Designing a minibinder against the DNA mismatch repair protein MutS

The binder covers a patch of bacterial MutS where a helix runs beside a short strand and its flanking loops. The patch mixes aliphatic and aromatic side chains with charged ones, most of them acidic. The starting design is a 66-residue minibinder that meets this surface with its second helix.

Target sequence, possibly a single domain of the protein: MSIQDSEEDQIEYPITSEIDLHTFRPNEVSSLLREYIKECRERDILEIRVIHGKGTGTLREGVHRLLDQMHNEVRSYRLGDETSGSWGATLVMLNRL

Starting binder sequence: PTLEEQIQTIRDMIATIEQMERVVRMIEETHARGPSRENEAAIANLRLVLYVLKKLLERNLREARQ

Structure prediction before any mutation:
């Protein structure tokens, strides 16, 4: 056994670099996204994707407004234009703790 | 934030968590009948969201104790 687990091997890290919020109402998202960003930074996950959907753009605008307010945590963001469905997402670069 | 505002926020979050648990169960039932990539992604995403909500609630409780 090579080693490695001086700790509980049951530490779950469900935090991944992508979160899909497109099914949520805009008033539900601010606290959730802010906490997700905190959890990512604690785990040194600094490049994330936030899926907000295309819709009317209301959720997208709410996400971008929140990111604009988070100067200490968010270094930059841009609207995605990757594989299919990507324009329903925003790529976010976070500052290291 | 006042104590009442903190309590209402927690109640709202609990209600949201309960609604999401229902959605997850529904998706899991659909997946058992015929797995799909979309269902797997939806389940993984909902588990992530539920975890983040739990951390948010824990943070609110710590701050209220201060």
């Amino acid at each position: 056994m090579s080693i490695q687990d001086s700790e509980e091997d049951q530490i779950e890290y469900p935090i991944t670099s992508e979160i899909d919020l497109h099914t949520f109402r805009p008033n539900e998202v601010s606290s959730l996204l802010r906490e997700y960003i905190k959890e990512c930074r604690e785990r040194d996950i600094l490049e994330i994707r936030v899926i907000h959907g295309k819709g009317t753009g209301t959720l997208r605008e709410g996400v971008h407004r929140l990111l604009d307010q988070m100067h200490n945590e968010v270094r930059s963001y841009r609207l995605g234009d990757e594989t299919s469905g990507s324009w329903g997402a925003t790529l976010v670069m976070l500052n290291r703790l | 934030p006042t104590l009442e505002e903190q309590i209402q926020t927690i109640r709202d979050m609990i209600a949201t968590i309960e609604q999401m648990e229902r959605v997850v169960r529904m998706i899991e039932e659909t997946h058992a009948r015929g797995p799909s990539r979309e269902n797997e992604a939806a389940i993984a995403n909902l588990r992530l969201v539920l975890y983040v909500l739990k951390k948010l609630l824990e943070r609110n409780l710590r701050e209220a104790r201060q």

All structures and outcomes here are computed, with each verdict resting on the score of a predicted interface and not on an experiment. Each variant is made from the best design so far, called the baseline, and compared with it. Edits always refer to binder positions.

Problem. In helix 2, binder Lys55 touches target Glu35 and Glu39, binder Leu56 touches target Ser31 and Glu35, and binder Arg59 forms salt bridges with target Glu35 and Glu42. How does K55R/L56R/R59P fare?

Solution. It comes out far behind in the prediction. The binder docks differently, with Arg55 pairing with target Glu18, Arg56 against target Pro14, and Pro59 lacking a steady partner. Proline may disturb the helix as well as removing the salt bridges, but the edits cannot be separated.

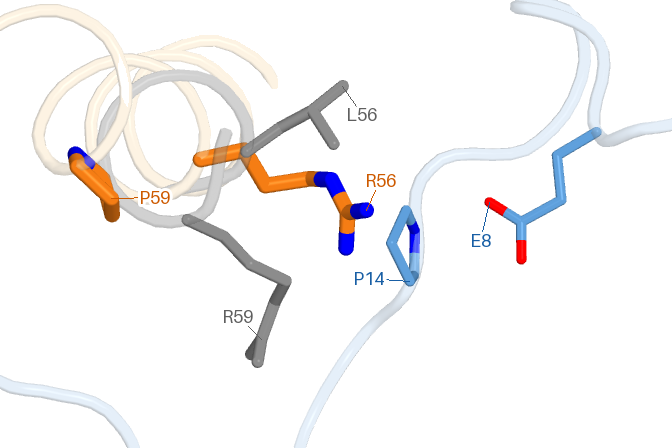
L56R and R59P near target Glu8 and Pro14, with the old binder laid onto the new pose, old side chains gray, new ones orange and target residues blue. These views use one predicted model apiece and draw its polar contacts as dashes; the discussion ignores those that don't recur across predictions.

Problem. Binder Asn60, in helix 2, has no steady contact with the target. What does N60Y do?

Solution. The variant is superior by the score and becomes the baseline. Tyr60 hydrogen-bonds to target Ser31, probably helped by its longer reach.

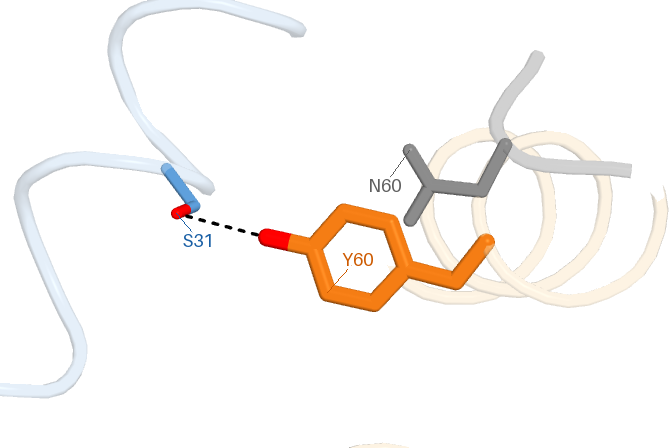
N60Y beside target Ser31.

Problem. Binder Leu3 lies early in helix 1, off the interface. Does L3I matter?

Solution. The variant comes out behind and is dropped. Ile3 is also off the interface, so contacts do not explain the loss.

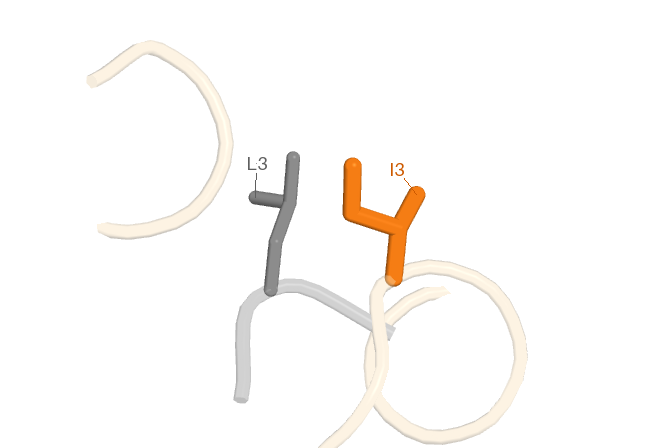
L3I, with no target residue close enough to draw.

Problem. In the baseline, binder Met20 in helix 1 rests on target Phe24, while binder Lys54 and Arg65 in helix 2 have no lasting target contact. What follows from M20Q/K54R/R65A?

Solution. The variant comes out ahead, and all three edits are carried forward. Gln20 still meets target Phe24, the other two positions remain unengaged, and binder Tyr60 loses its hydrogen bond to target Ser31. These contacts do not account for the gain, and no single edit can be credited.

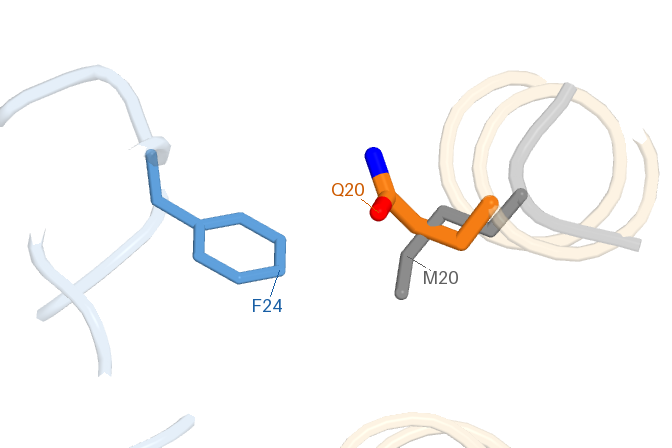
M20Q beside target Phe24.

Problem. Binder Val52, in helix 2, sits against Leu32, Glu35 and Tyr36 of the target helix. How does V52D compare?

Solution. By the score it is far inferior. The binder can no longer be placed reliably on the target. A likely reason is that aspartate brings a negative charge into a largely nonpolar site, next to a glutamate.

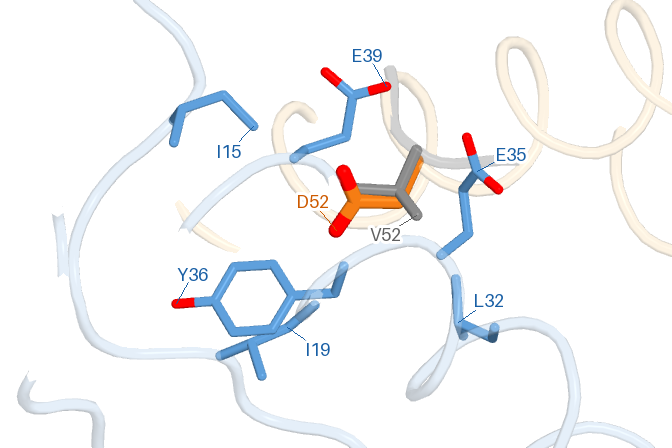
V52D laid onto the earlier design's pose, near target Leu32, Glu35 and Tyr36.

Problem. Binder Val24, in helix 1, has no regular target partner. What comes of V24L?

Solution. The prediction is about level, so the baseline stands. Leu24 finds no partner either, which probably explains the indifference.

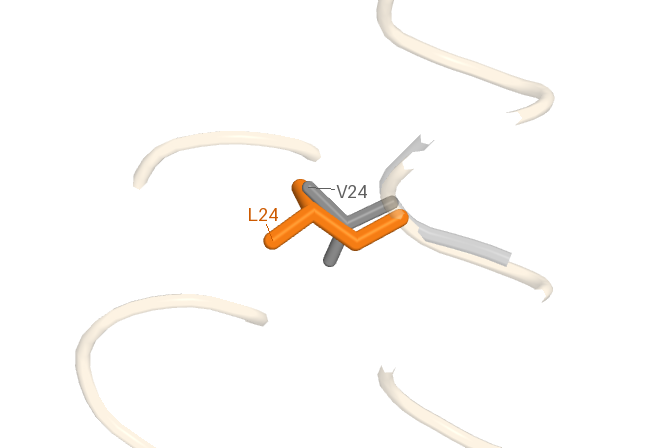
V24L, with no target residue near enough to show.

Problem. Binder Val49, in helix 2, now touches target Ile19 and Phe24. What is the effect of V49L?

Solution. The variant falls far behind in the prediction. Leu49 keeps those partners and adds target Leu32, while binder Tyr51 and Leu56 pick up target Glu39 and Leu32, respectively. However, binder Gln20 loses target Phe24. The larger side chain may upset a close fit, so added contacts need not mean a better design.

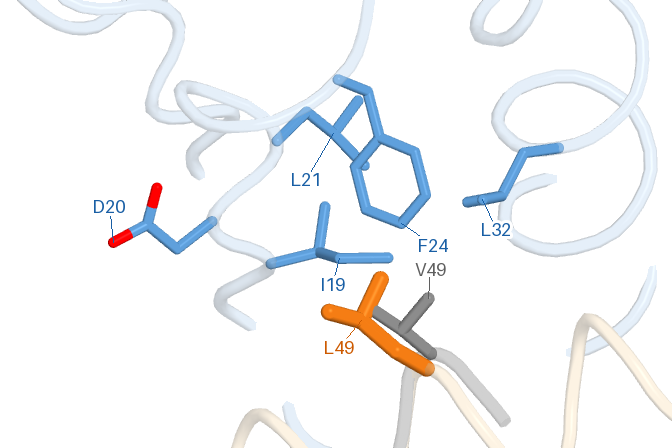
V49L among target Ile19, Phe24 and Leu32.

Problem. Binder Thr16, in helix 1, only grazes target Arg25 and Glu28. Where does T16I land?

Solution. It roughly ties with the baseline and is not kept. Ile16 leans on target Glu28, but a nonpolar group probably gains little from a charged partner.

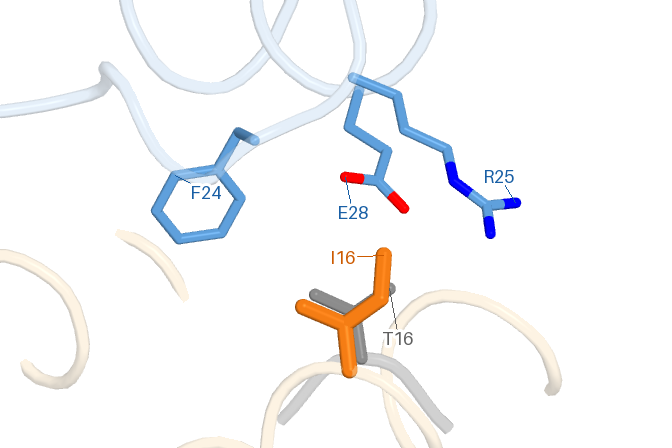
T16I near target Phe24, Arg25 and Glu28.

Problem. Binder Arg47, in helix 2, makes no persistent target contact. What does R47K bring?

Solution. The score hardly moves, and arginine stays. Lys47 retains the positive charge and touches target Tyr13, a contact that seems to add little.

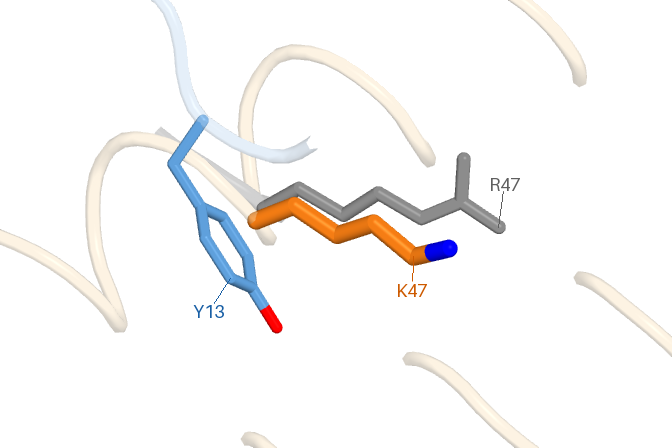
R47K beside target Tyr13.

Problem. Binder Leu48, in helix 2, nestles among target Ile15, Ile19 and Tyr36. How does L48Y fare?

Solution. This variant is far inferior by the score. Tyr48 instead hydrogen-bonds to target Thr16 and to the backbone of target Pro14 and Thr16. The pose shifts, parting binder Val49 from target Ile19 and binder Tyr51 from target Ile15 and Arg43, although other contacts form. Tyrosine is probably too large and polar for the hydrophobic site that leucine fills.

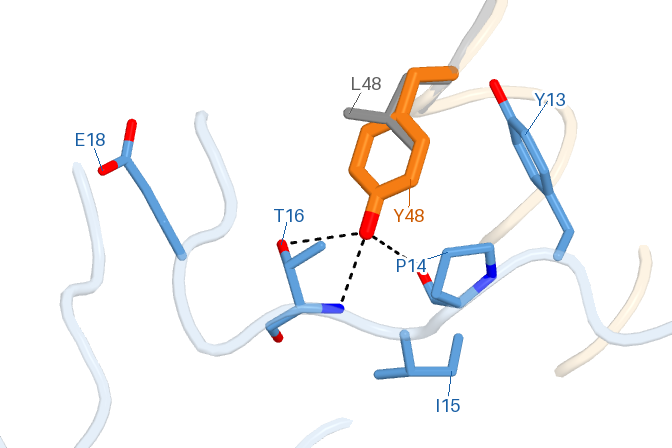
L48Y near target Pro14, Ile15 and Thr16, with the old binder laid onto the new pose.

Problem. Binder Arg11, in helix 1, has no steady partner on the target. What does the charge reversal R11E do?

Solution. The prediction is essentially unchanged, and the baseline remains. Glu11 is also clear of the target, presumably too distant for its charge to matter.

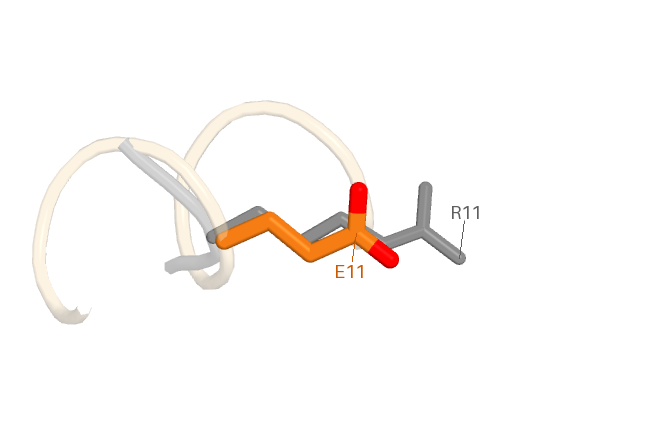
R11E, with no target residue within drawing range.

Problem. Binder Gln20 touches target Phe24, while binder Leu3 and Ala65 lie outside the interface. How does L3I/Q20H/A65L compare?

Solution. It comes out behind. His20 keeps the contact with target Phe24, the other edited residues stay unengaged, and binder Arg59 moves against the like-charged target Lys38. That repulsion may contribute, as may L3I, which was inferior on its own.

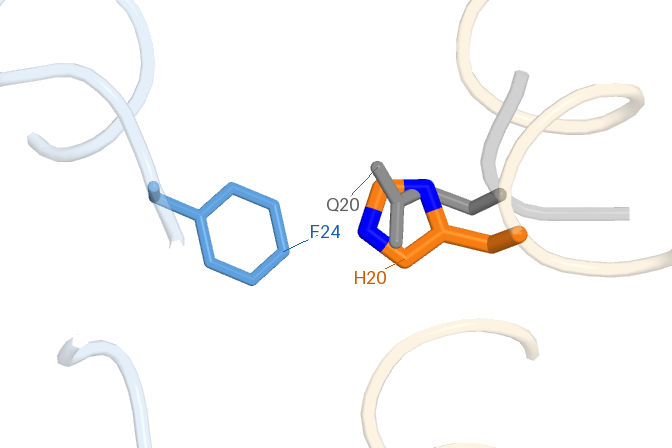
Q20H beside target Phe24.

Problem. Binder Met13, in helix 1, makes no lasting target contact. What comes of M13T?

Solution. The prediction puts this variant ahead, and it becomes the baseline. Thr13 does not engage the target either, so the contacts leave the gain unexplained.

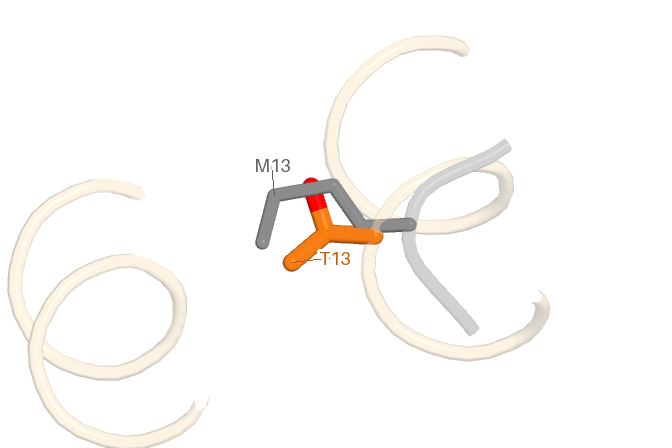
M13T, with no target residue close enough to draw.

Problem. In helix 2, binder Ala44 has no steady target partner, binder Asn45 hydrogen-bonds to the backbone of target Asp20, and binder Leu56 touches target Ser31 and Glu35. What does A44L/N45M/L56K do?

Solution. It lands far behind, with no dependable docking arrangement predicted. Methionine's side chain cannot replace asparagine's hydrogen bond to the target strand, which is a plausible cause, but either of the other edits could be responsible.

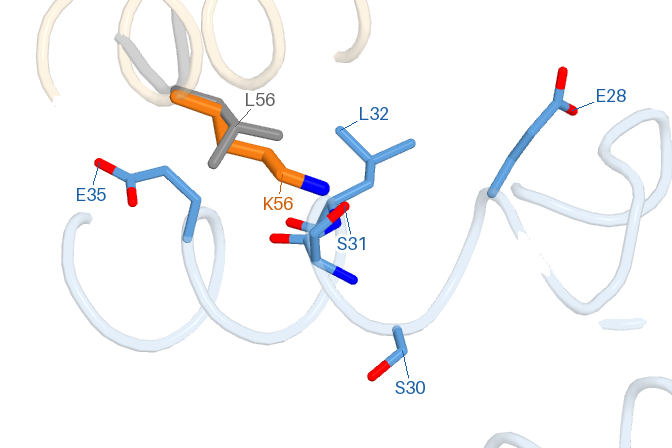
L56K laid onto the earlier design's pose, near target Ser31, Leu32 and Glu35.

Problem. Binder Gln20 meets target Phe24, binder Leu48 meets target Ile15, Ile19 and Tyr36, and binder Lys55 meets target Glu35 and Glu39. Where does Q20M/L48R/K55R land?

Solution. The variant is inferior by the score. Met20 and Arg55 keep the old partners, and Arg55 adds a salt bridge to target Glu39. Arg48 trades its nonpolar contacts for hydrogen bonds to target Thr16 and the backbone of target Pro14 and Glu18. The lost packing may outweigh these polar gains, though no edit is isolated.

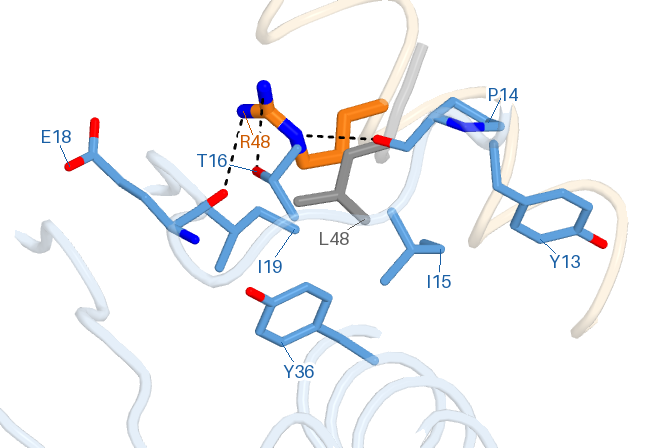
L48R among target Pro14, Ile15, Thr16, Glu18, Ile19 and Tyr36.

Problem. Binder Tyr51, in helix 2, lies on target Ile15 and hydrogen-bonds to target Arg43. What happens when Y51F removes its hydroxyl?

Solution. The two designs finish about even, and tyrosine stays. Phe51 loses the hydrogen bond but touches target Pro14 and Ile15, suggesting that the ring is enough here.

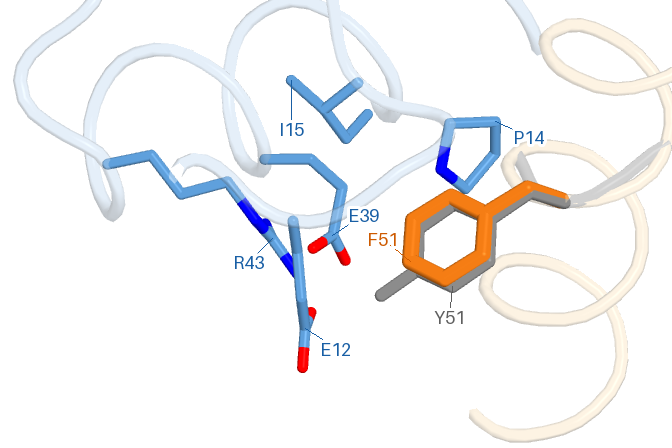
Y51F near target Pro14, Ile15 and Arg43.

Problem. Binder Gln20 touches target Phe24, while in helix 2 binder Leu53 touches target Leu32 and binder Leu56 touches target Ser31 and Glu35. How does Q20Y/L53V/L56Y fare?

Solution. The prediction places it behind. Tyr20 loses target Phe24, Val53 keeps target Leu32, and Tyr56 adds that leucine to its partners. Binder Val23 now reaches target Phe24, and binder Arg22 forms a salt bridge with target Glu28. The new rings may alter how helix 1 sits, but the cause cannot be assigned to one edit.

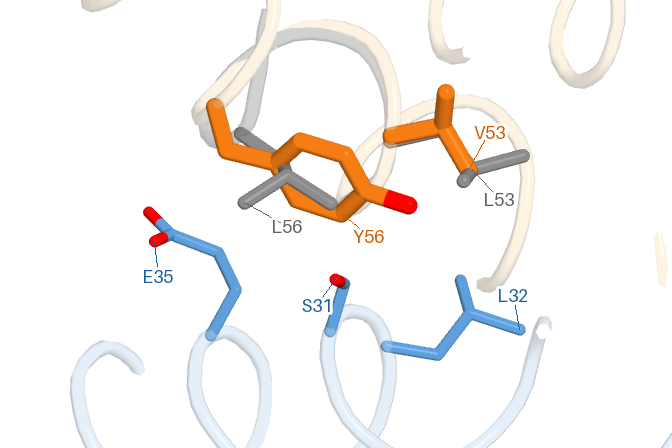
L56Y and L53V beside target Ser31, Leu32 and Glu35.

Problem. Binder Gln20 contacts target Phe24, binder Leu48 contacts target Ile15, Ile19 and Tyr36, and binder Tyr51 contacts target Ile15 and Arg43. What follows from Q20M/L48R/Y51F?

Solution. By the score it is inferior. Met20 and Phe51 touch the same target residues as before, while Arg48 leaves the hydrophobic site to hydrogen-bond with target Thr16 and the backbone of target Glu18. Since Y51F alone is neutral, the lost leucine packing is a likely cause, though Q20M may share the blame.

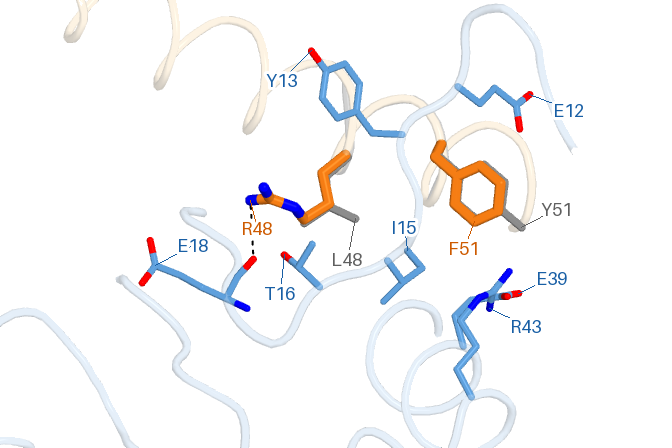
L48R and Y51F near target Ile15, Thr16, Glu18 and Arg43.

Problem. Binder Ala65, at the end of helix 2, has no target partner. What does A65L do alone?

Solution. It comes out about level and is not kept. Leu65 remains away from the target. This suggests that the other edits drive the loss in L3I/Q20H/A65L, although the baseline has since changed.

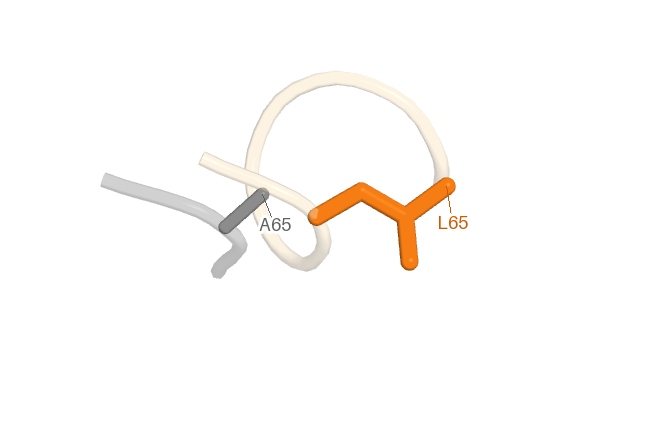
A65L, with no target residue near enough to show.

The best design overall carries M13T/M20Q/K54R/N60Y/R65A. It comes out far ahead of the starting design, and its interface is predicted with confidence.

Final binder sequence: PTLEEQIQTIRDTIATIEQQERVVRMIEETHARGPSRENEAAIANLRLVLYVLRKLLERYLREAAQ

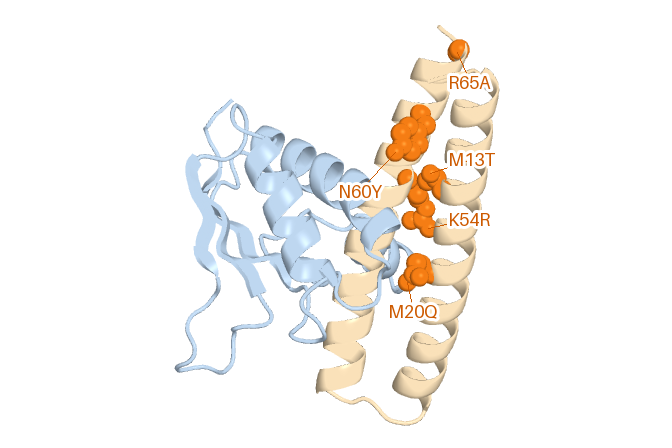
The whole final complex, with the target pale blue, the binder pale orange and side chains that differ from the start as orange spheres.

The predictions favor a binder helix that lays closely fitting aliphatic side chains on the target's hydrophobic patch. Binder Leu48 covers target Ile15, Ile19 and Tyr36, binder Val49 covers target Ile19 and Phe24, and binder Val52 and Leu53 meet target Leu32. Beside them, binder position 51 accepts either tyrosine or phenylalanine against target Ile15.

Around this core, the favored design keeps binder Asn45 bonded to the backbone of target Asp20, binder Gln20 on target Phe24, and binder Leu56 against target Ser31 and Glu35. The positive binder residues Lys55 and Arg59 face the acidic target helix around Glu35. These preferences are less certain, because the positions are edited only in combination. Positions off the interface also deserve testing, since many are neutral but threonine at binder position 13 helps and isoleucine at position 3 hurts.

Above all, the predictions favor avoiding a negative charge at binder position 52, extra bulk at 49, and large polar side chains at 48, whose new hydrogen bonds do not appear to repay the lost hydrophobic packing.